Target, Stage V sporulation protein S from Moorella: MDVLKVSASTDPSKLSGAISAVVRGSGEVAVTAMGAQAVFNAVRGIAIARGRALVEGSDFDVKFMFRPLRLDGGDRERSAIKFVVKKVDAAAE

Starting nanobody (VHH): QVQLQESGGGLVQPGGSLRLSCAASGSTFSIEYMGWYRQPPGKQREWVATISKDGTAWYADSVKGRFAISRDNAKNTVYLQMNDLKPEDTAVYYCNAELRFRPSWGQGTQVTVSS

Predicted starting complex, target first:
Amino acid sequence: MDVLKVSASTDPSKLSGAISAVVRGSGEVAVTAMGAQAVFNAVRGIAIARGRALVEGSDFDVKFMFRPLRLDGGDRERSAIKFVVKKVDAAAE
Amino acid sequence: QVQLQESGGGLVQPGGSLRLSCAASGSTFSIEYMGWYRQPPGKQREWVATISKDGTAWYADSVKGRFAISRDNAKNTVYLQMNDLKPEDTAVYYCNAELRFRPSWGQGTQVTVSS
């Protein structure tokens, strides 16, 4: 599964294009973000990409979880959020 | 609506380089995203790289540092410079363009990395 790393400076609109491209290839993508602004950018990028998917007759199934992360291979552990985005058929409802 | 024509594939030795090109035609509107996908023998098509109109690029982990995507907006053409090629890069490479949420695909060009 391809992984897109998101930072506090990531433009959500451009991220949405990358999400759509990866999902168009394999039907799924992981998006990882550490810190509040990066997480917000990730959520916005996924939401915009979902809008594209809906126009094409698809929707997303999105799961998210904490991922422990070691900085520079040292003792310090930090948490990132990983979003797993999968393409599904749009809901009939 | 958008028609894509690829070129630049071929046979190359490991460690070699190739440059793929893909020209888009059939639209007066700017294409927002262009990119490359590949289908290795016996495997699913996979994403390689994408570039936005303003030049922001994204790469699959397997090609980072070896491949470079670029585009010429005046020619509606996307390029993939492939360096340090490995046997696992052997695939049919497909050009992709997105206009108004609608993807268009090229026919593909074969890249073979072999002794």

The site centered on a helical stretch of the target, where the small Gly17, Ala18 and Ala21 lay between the basic Lys14 and Arg24, with Arg52 nearby. The nanobody covered it with framework residues Tyr37 and Trp47 and with CDR1, CDR2 and CDR3. Numbering is sequential along each chain, not by an antibody scheme. All structures and binding outcomes here were computed, and none was measured. Each trial was compared with the best design up to that point, called the working design.

Trial 1 changed Glu98 to Asp and Pro103 to Ala, both in CDR3. Glu98 had formed salt bridges with target Arg24 and Arg52, and Pro103 had rested against Arg24. The replacements were predicted to enhance affinity and were carried forward. Asp98 kept the salt bridges and Ala103 still met Arg24. Binder Tyr37 gained a hydrogen bond to Arg24, while positions 98 and 101 stopped packing against Arg52. The smaller side chains may have let Arg24 settle more favorably.

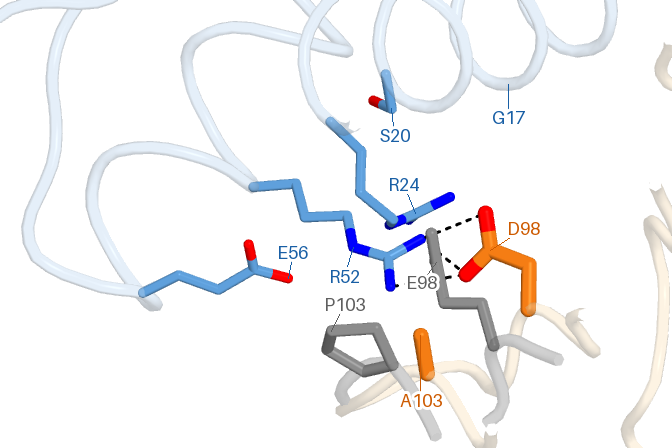
Glu98 to Asp and Pro103 to Ala near target Arg24 and Arg52, with old side chains gray, new ones orange and target residues blue. Dashes in these pictures mark polar contacts in a single prediction; the text counts only contacts that most of the models share.

Trial 2 changed Thr50 to Tyr in CDR2 and Asn96 to Gln in CDR3. Thr50 had lain against target Ala21, and Asn96 had hydrogen-bonded to Arg24. The predicted outcome for engagement was a large loss. The variant could not be placed reliably on the target, so no new contacts could be read. Either longer side chain might have disturbed a close fit.

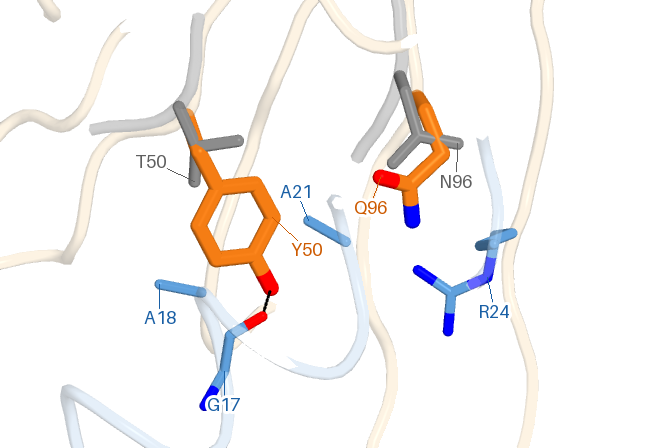
Thr50 to Tyr and Asn96 to Gln near target Ala21 and Arg24.

Trial 3 changed Thr50, still beside target Ala21, to Leu, and Leu99, whose CDR3 backbone had hydrogen-bonded to target Arg52, to Phe. The computed call was far worse, with no dependable binding geometry. A backbone bond needs no particular side chain, so any harm from Phe99 was probably indirect.

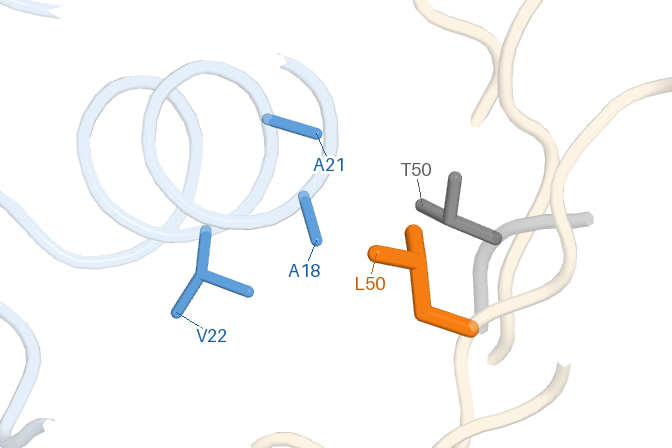
Thr50 to Leu near target Ala18, Ala21 and Val22.

Trial 4 changed Ser52 to Lys in CDR2 and Asn96 to Gln. Ser52 had made no consistent contact, whereas Asn96 had bonded to target Arg24. If tested, this variant would be expected to fall far behind the working design. Its position on the target was uncertain. Added positive charge may have suited the basic site poorly, although Gln96 could equally have been responsible.

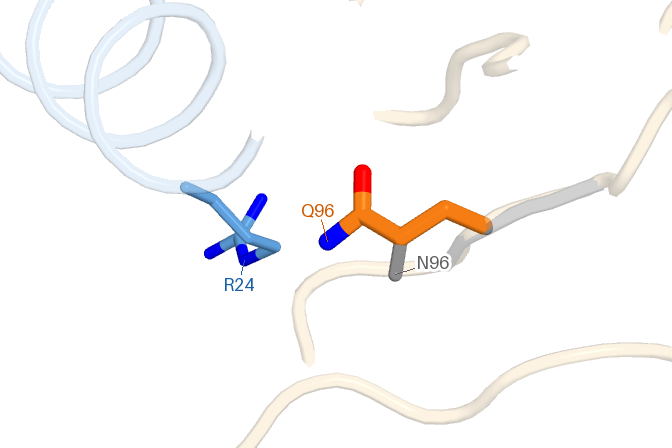
Asn96 to Gln beside target Arg24, overlaid on the earlier pose.

Trial 5 changed Thr50 to Trp and Asn96 to Leu, at the contacts with target Ala21 and Arg24, respectively. The pair was predicted to reduce affinity sharply, and no credible complex emerged. Leucine cannot reproduce the side-chain hydrogen bond of asparagine, and the indole may have lacked room.

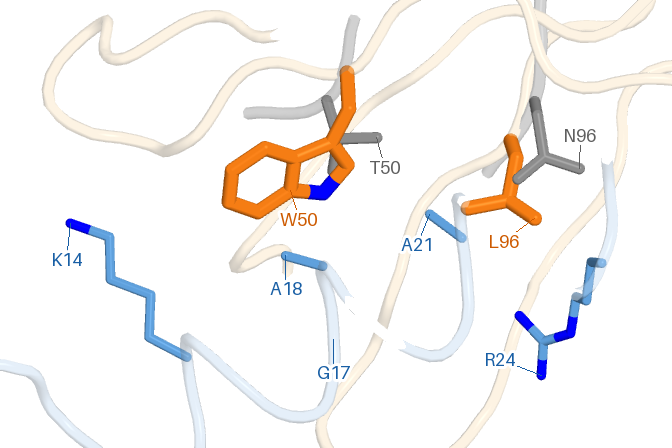
Thr50 to Trp and Asn96 to Leu near target Ala21 and Arg24.

Trial 6 changed Tyr33 to Asn in CDR1 and Thr50 to Lys. Tyr33 had covered target Gly17 and hydrogen-bonded to the backbone of Ser13, while Thr50 had touched Ala21. The modelled effect on engagement was a large loss, with the docking unresolved. Asn33 may have been too short to reach the helix, and Lys50 would have put a charge against a nonpolar surface.

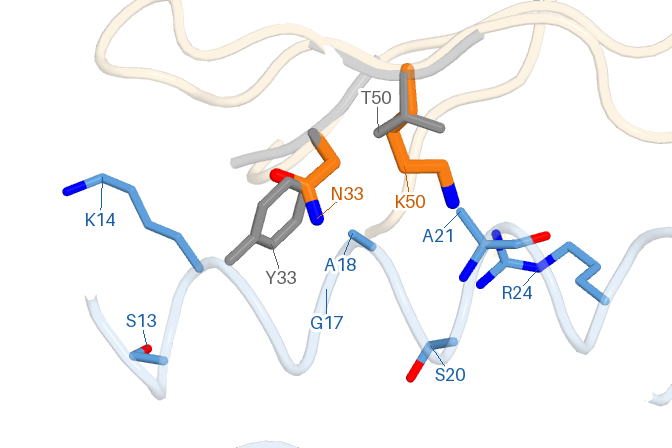
Tyr33 to Asn and Thr50 to Lys near target Ser13, Gly17 and Ala21, overlaid on the earlier pose.

Trial 7 changed Tyr33 to Phe and Ala103 to Arg. The former had contacted target Ser13 and Gly17, the latter Arg24. The prediction was far worse, and the orientation remained uncertain. Phe33 lacked a hydrogen-bonding hydroxyl, and Arg103 could have been repelled by Arg24, but the two effects were not separable.

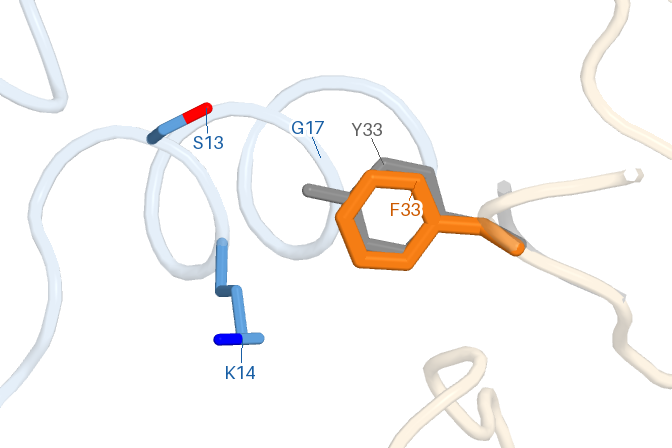
Tyr33 to Phe near target Ser13, Lys14 and Gly17, overlaid on the earlier pose.

Trial 8 changed Tyr33 to Arg and Thr50 to Ser, where the binder had met target Ser13, Gly17 and Ala21. In a test, the variant would be expected to trail the working design widely. No trustworthy arrangement was found. Because serine is smaller than threonine, crowding at position 50 could not explain this result. The lost methyl group or the charge of Arg33 might have mattered.

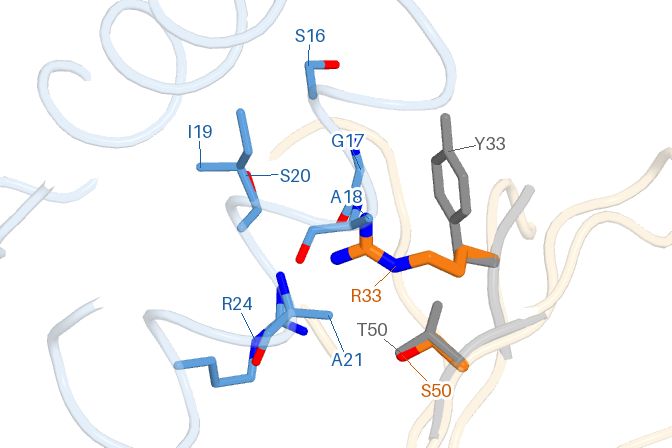
Tyr33 to Arg and Thr50 to Ser near target Gly17 and Ala21, overlaid on the earlier pose.

Trial 9 changed Tyr33 to Gln and Thr56 to Glu in CDR2. Tyr33 had engaged target Ser13 and Gly17, and Thr56 had only grazed Lys14. The replacements were predicted to be roughly neutral for affinity and were not retained. Gln33 lay against Gly17 and hydrogen-bonded to its backbone. Glu56 and Ser52 of the binder packed against Lys14, and Trp58 reached target Leu15. A long, uncharged polar side chain apparently could stand in for tyrosine, at least alongside Glu56.

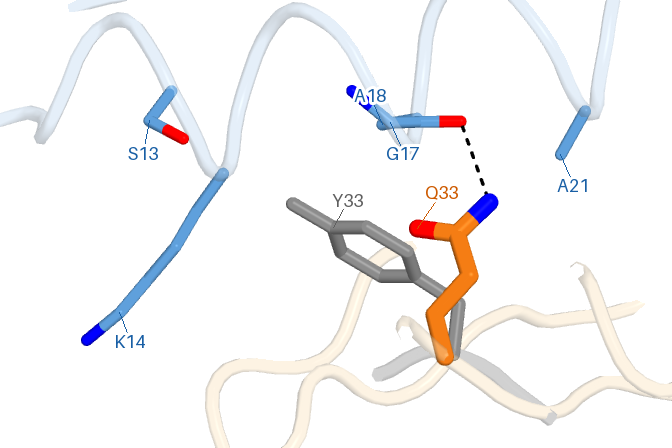
Tyr33 to Gln near target Ser13, Lys14 and Gly17.

Trial 10 changed Ser52, which had no persistent contact, to Leu, and Thr56, at the fringe of target Lys14, to Asp. The computed result for engagement was a large loss, without a well-defined complex. An acid near lysine would ordinarily seem favorable, and the contacts offered no explanation.

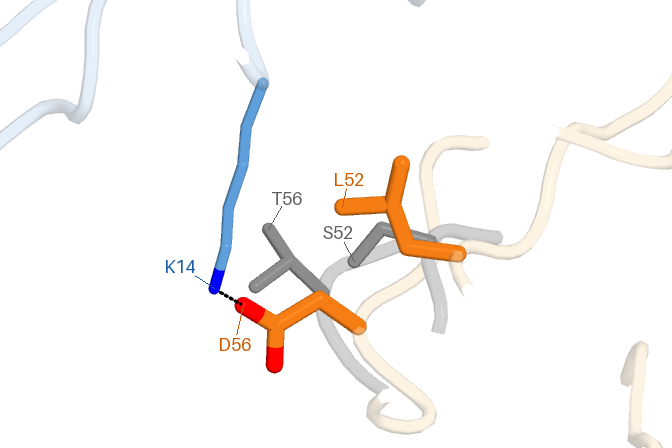
Thr56 to Asp and Ser52 to Leu beside target Lys14.

Trial 11 changed Tyr33 to Glu and Asp98 to Trp. Tyr33 had met target Ser13 and Gly17, and Asp98 had paired with Arg24 and Arg52. The modelled verdict was far worse, with no reliable placement. Trp98 could not form salt bridges, a likely cost, and Glu33, unlike glutamine, would ordinarily be unable to donate a hydrogen bond to a backbone carbonyl.

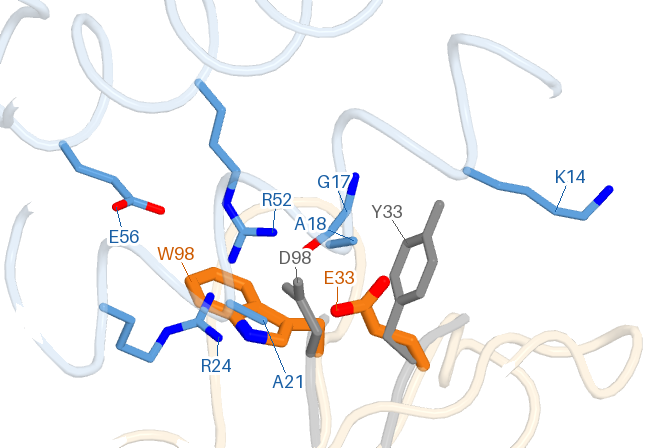
Tyr33 to Glu and Asp98 to Trp near target Gly17, Arg24 and Arg52, overlaid on the earlier pose.

Trial 12 changed Ser52 to Phe and Arg102 to Gly in CDR3. Ser52 had lacked a stable partner, and Arg102 had just brushed target Arg52. If tested, the variant would be expected to finish far ahead of the working design, which it replaced. Phe52 packed against target Lys14, while binder Asp54 lost its packing there, and the Gly102 backbone hydrogen-bonded to Arg52. The flat ring may have covered the lysine's aliphatic stem in a way that leucine or lysine could not. Glycine may have relieved charge repulsion and freed the loop. Neither replacement was tried alone.

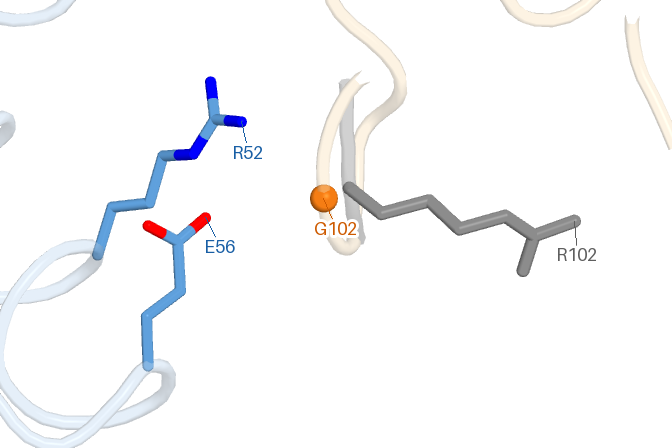
Arg102 to Gly near target Arg52 and Glu56.

Trial 13 changed Asn96 to Trp and Gly102 to Glu. Asn96 by then touched target Arg24 only lightly, and Gly102 had bonded to Arg52 through its backbone. The pair was predicted to weaken affinity greatly, and the binding mode was indeterminate. The indole may have crowded Arg24, or the loop may have needed glycine's flexibility.

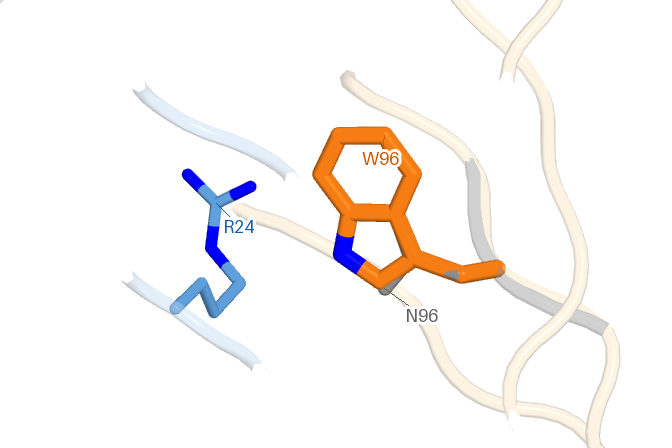
Asn96 to Trp beside target Arg24.

Trial 14 changed Phe52 to Ser and Asp98 to Glu. Phe52 had leaned on target Lys14, and Asp98 had bridged Arg24 and Arg52. The predicted consequence for engagement was a large loss, with no convincing pose. Removing the ring plausibly contributed, but both incoming residues had been present in the starting design, so the contacts did not explain the severity.

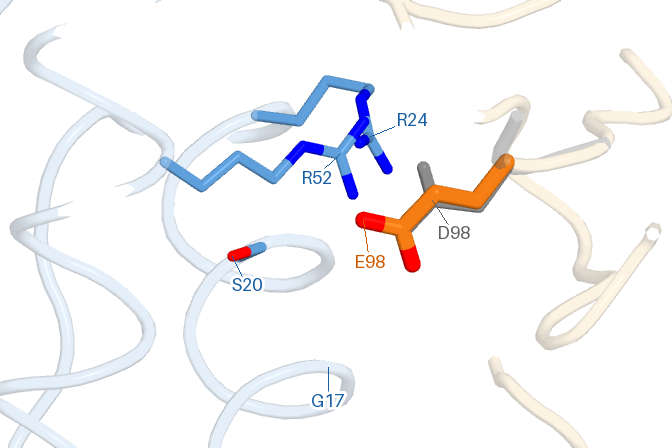
Asp98 to Glu near target Arg24 and Arg52, overlaid on the earlier pose.

Trial 15 changed Glu32 to Lys in CDR1 and Trp58 to Phe in CDR2. Glu32 had made no lasting contact, while Trp58 had spanned target Leu4, Lys14 and Ala18. The computed call was better, and the variant became the working design. Lys32 likewise found no steady partner, Phe58 touched only Ala18, and binder Thr56 lost a hydrogen bond to Lys14. These reduced contacts did not account for the gain.

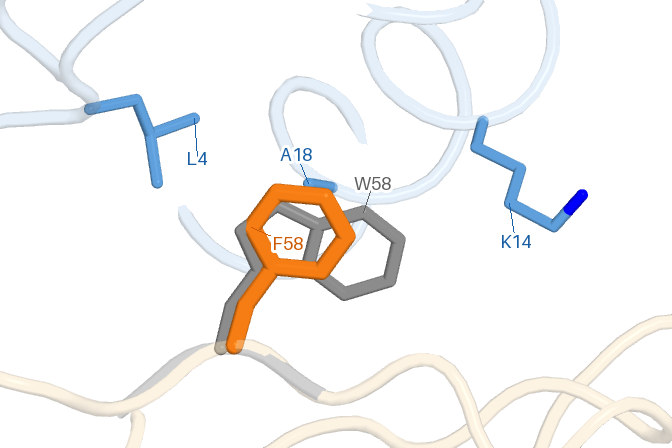
Trp58 to Phe near target Leu4, Lys14 and Ala18.

Trial 16 changed Thr50 to Tyr and Phe52 to Arg. Thr50 had abutted target Ala21, and Phe52 had lain across Lys14 and Gly17. On testing, the variant would be expected to rank far below the working design. It could not be docked with confidence. Arg52 of the binder would have brought like charge toward Lys14, and Tyr50 may have fitted poorly.

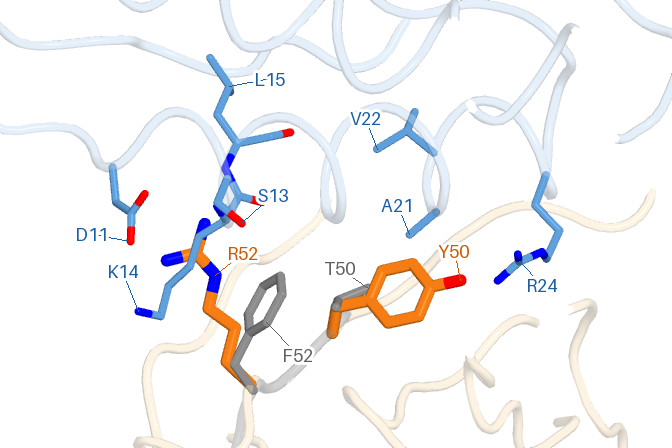
Phe52 to Arg and Thr50 to Tyr near target Lys14 and Ala21.

The best design came from trial 15 and carried Glu32 to Lys, Ser52 to Phe, Trp58 to Phe, Glu98 to Asp, Arg102 to Gly and Pro103 to Ala. It was predicted to bind far better than the starting nanobody, with a confidently modelled interface.

Final sequence: QVQLQESGGGLVQPGGSLRLSCAASGSTFSIKYMGWYRQPPGKQREWVATIFKDGTAFYADSVKGRFAISRDNAKNTVYLQMNDLKPEDTAVYYCNADLRFGASWGQGTQVTVSS

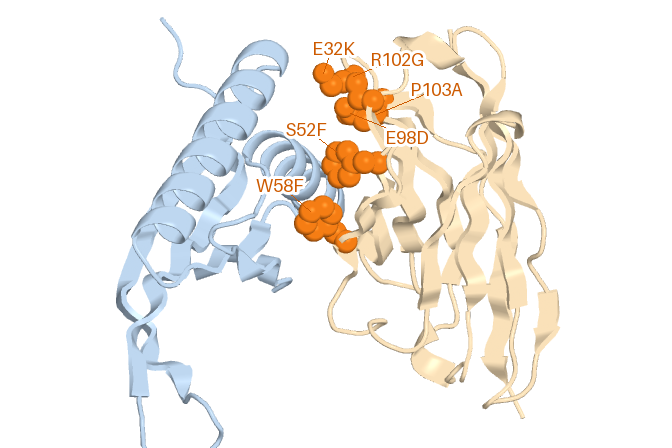
The final complex, with the target pale blue, the binder pale orange and side chains differing from the start as orange spheres.

Overall, the predictions favored aromatic cover for the target's helix and acidic partners for its basic residues. Binder Tyr33 covered Gly17 and bonded to its backbone, Tyr37 did the same for Ala21, and Trp47 met Asp2, Ala21 and Val22. Phe52 lay over Lys14 and Gly17, Phe58 over Ala18, and Thr50 against Ala21. Asp54 paired with target Lys14, and Asp98 with Arg24 and Arg52. The rest of CDR3 was best with compact residues: Asn96 and Ala103 at Arg24, and Gly102 offering its backbone to target Arg52 and Glu56.

The predictions disfavored replacing Thr50 or Asn96, removing the acid at 98, placing a charged, short or purely nonpolar side chain at 33, and adding positive charge at binder positions 52 or 103. Because every replacement was made as one of a pair, these single-position preferences remained inferences.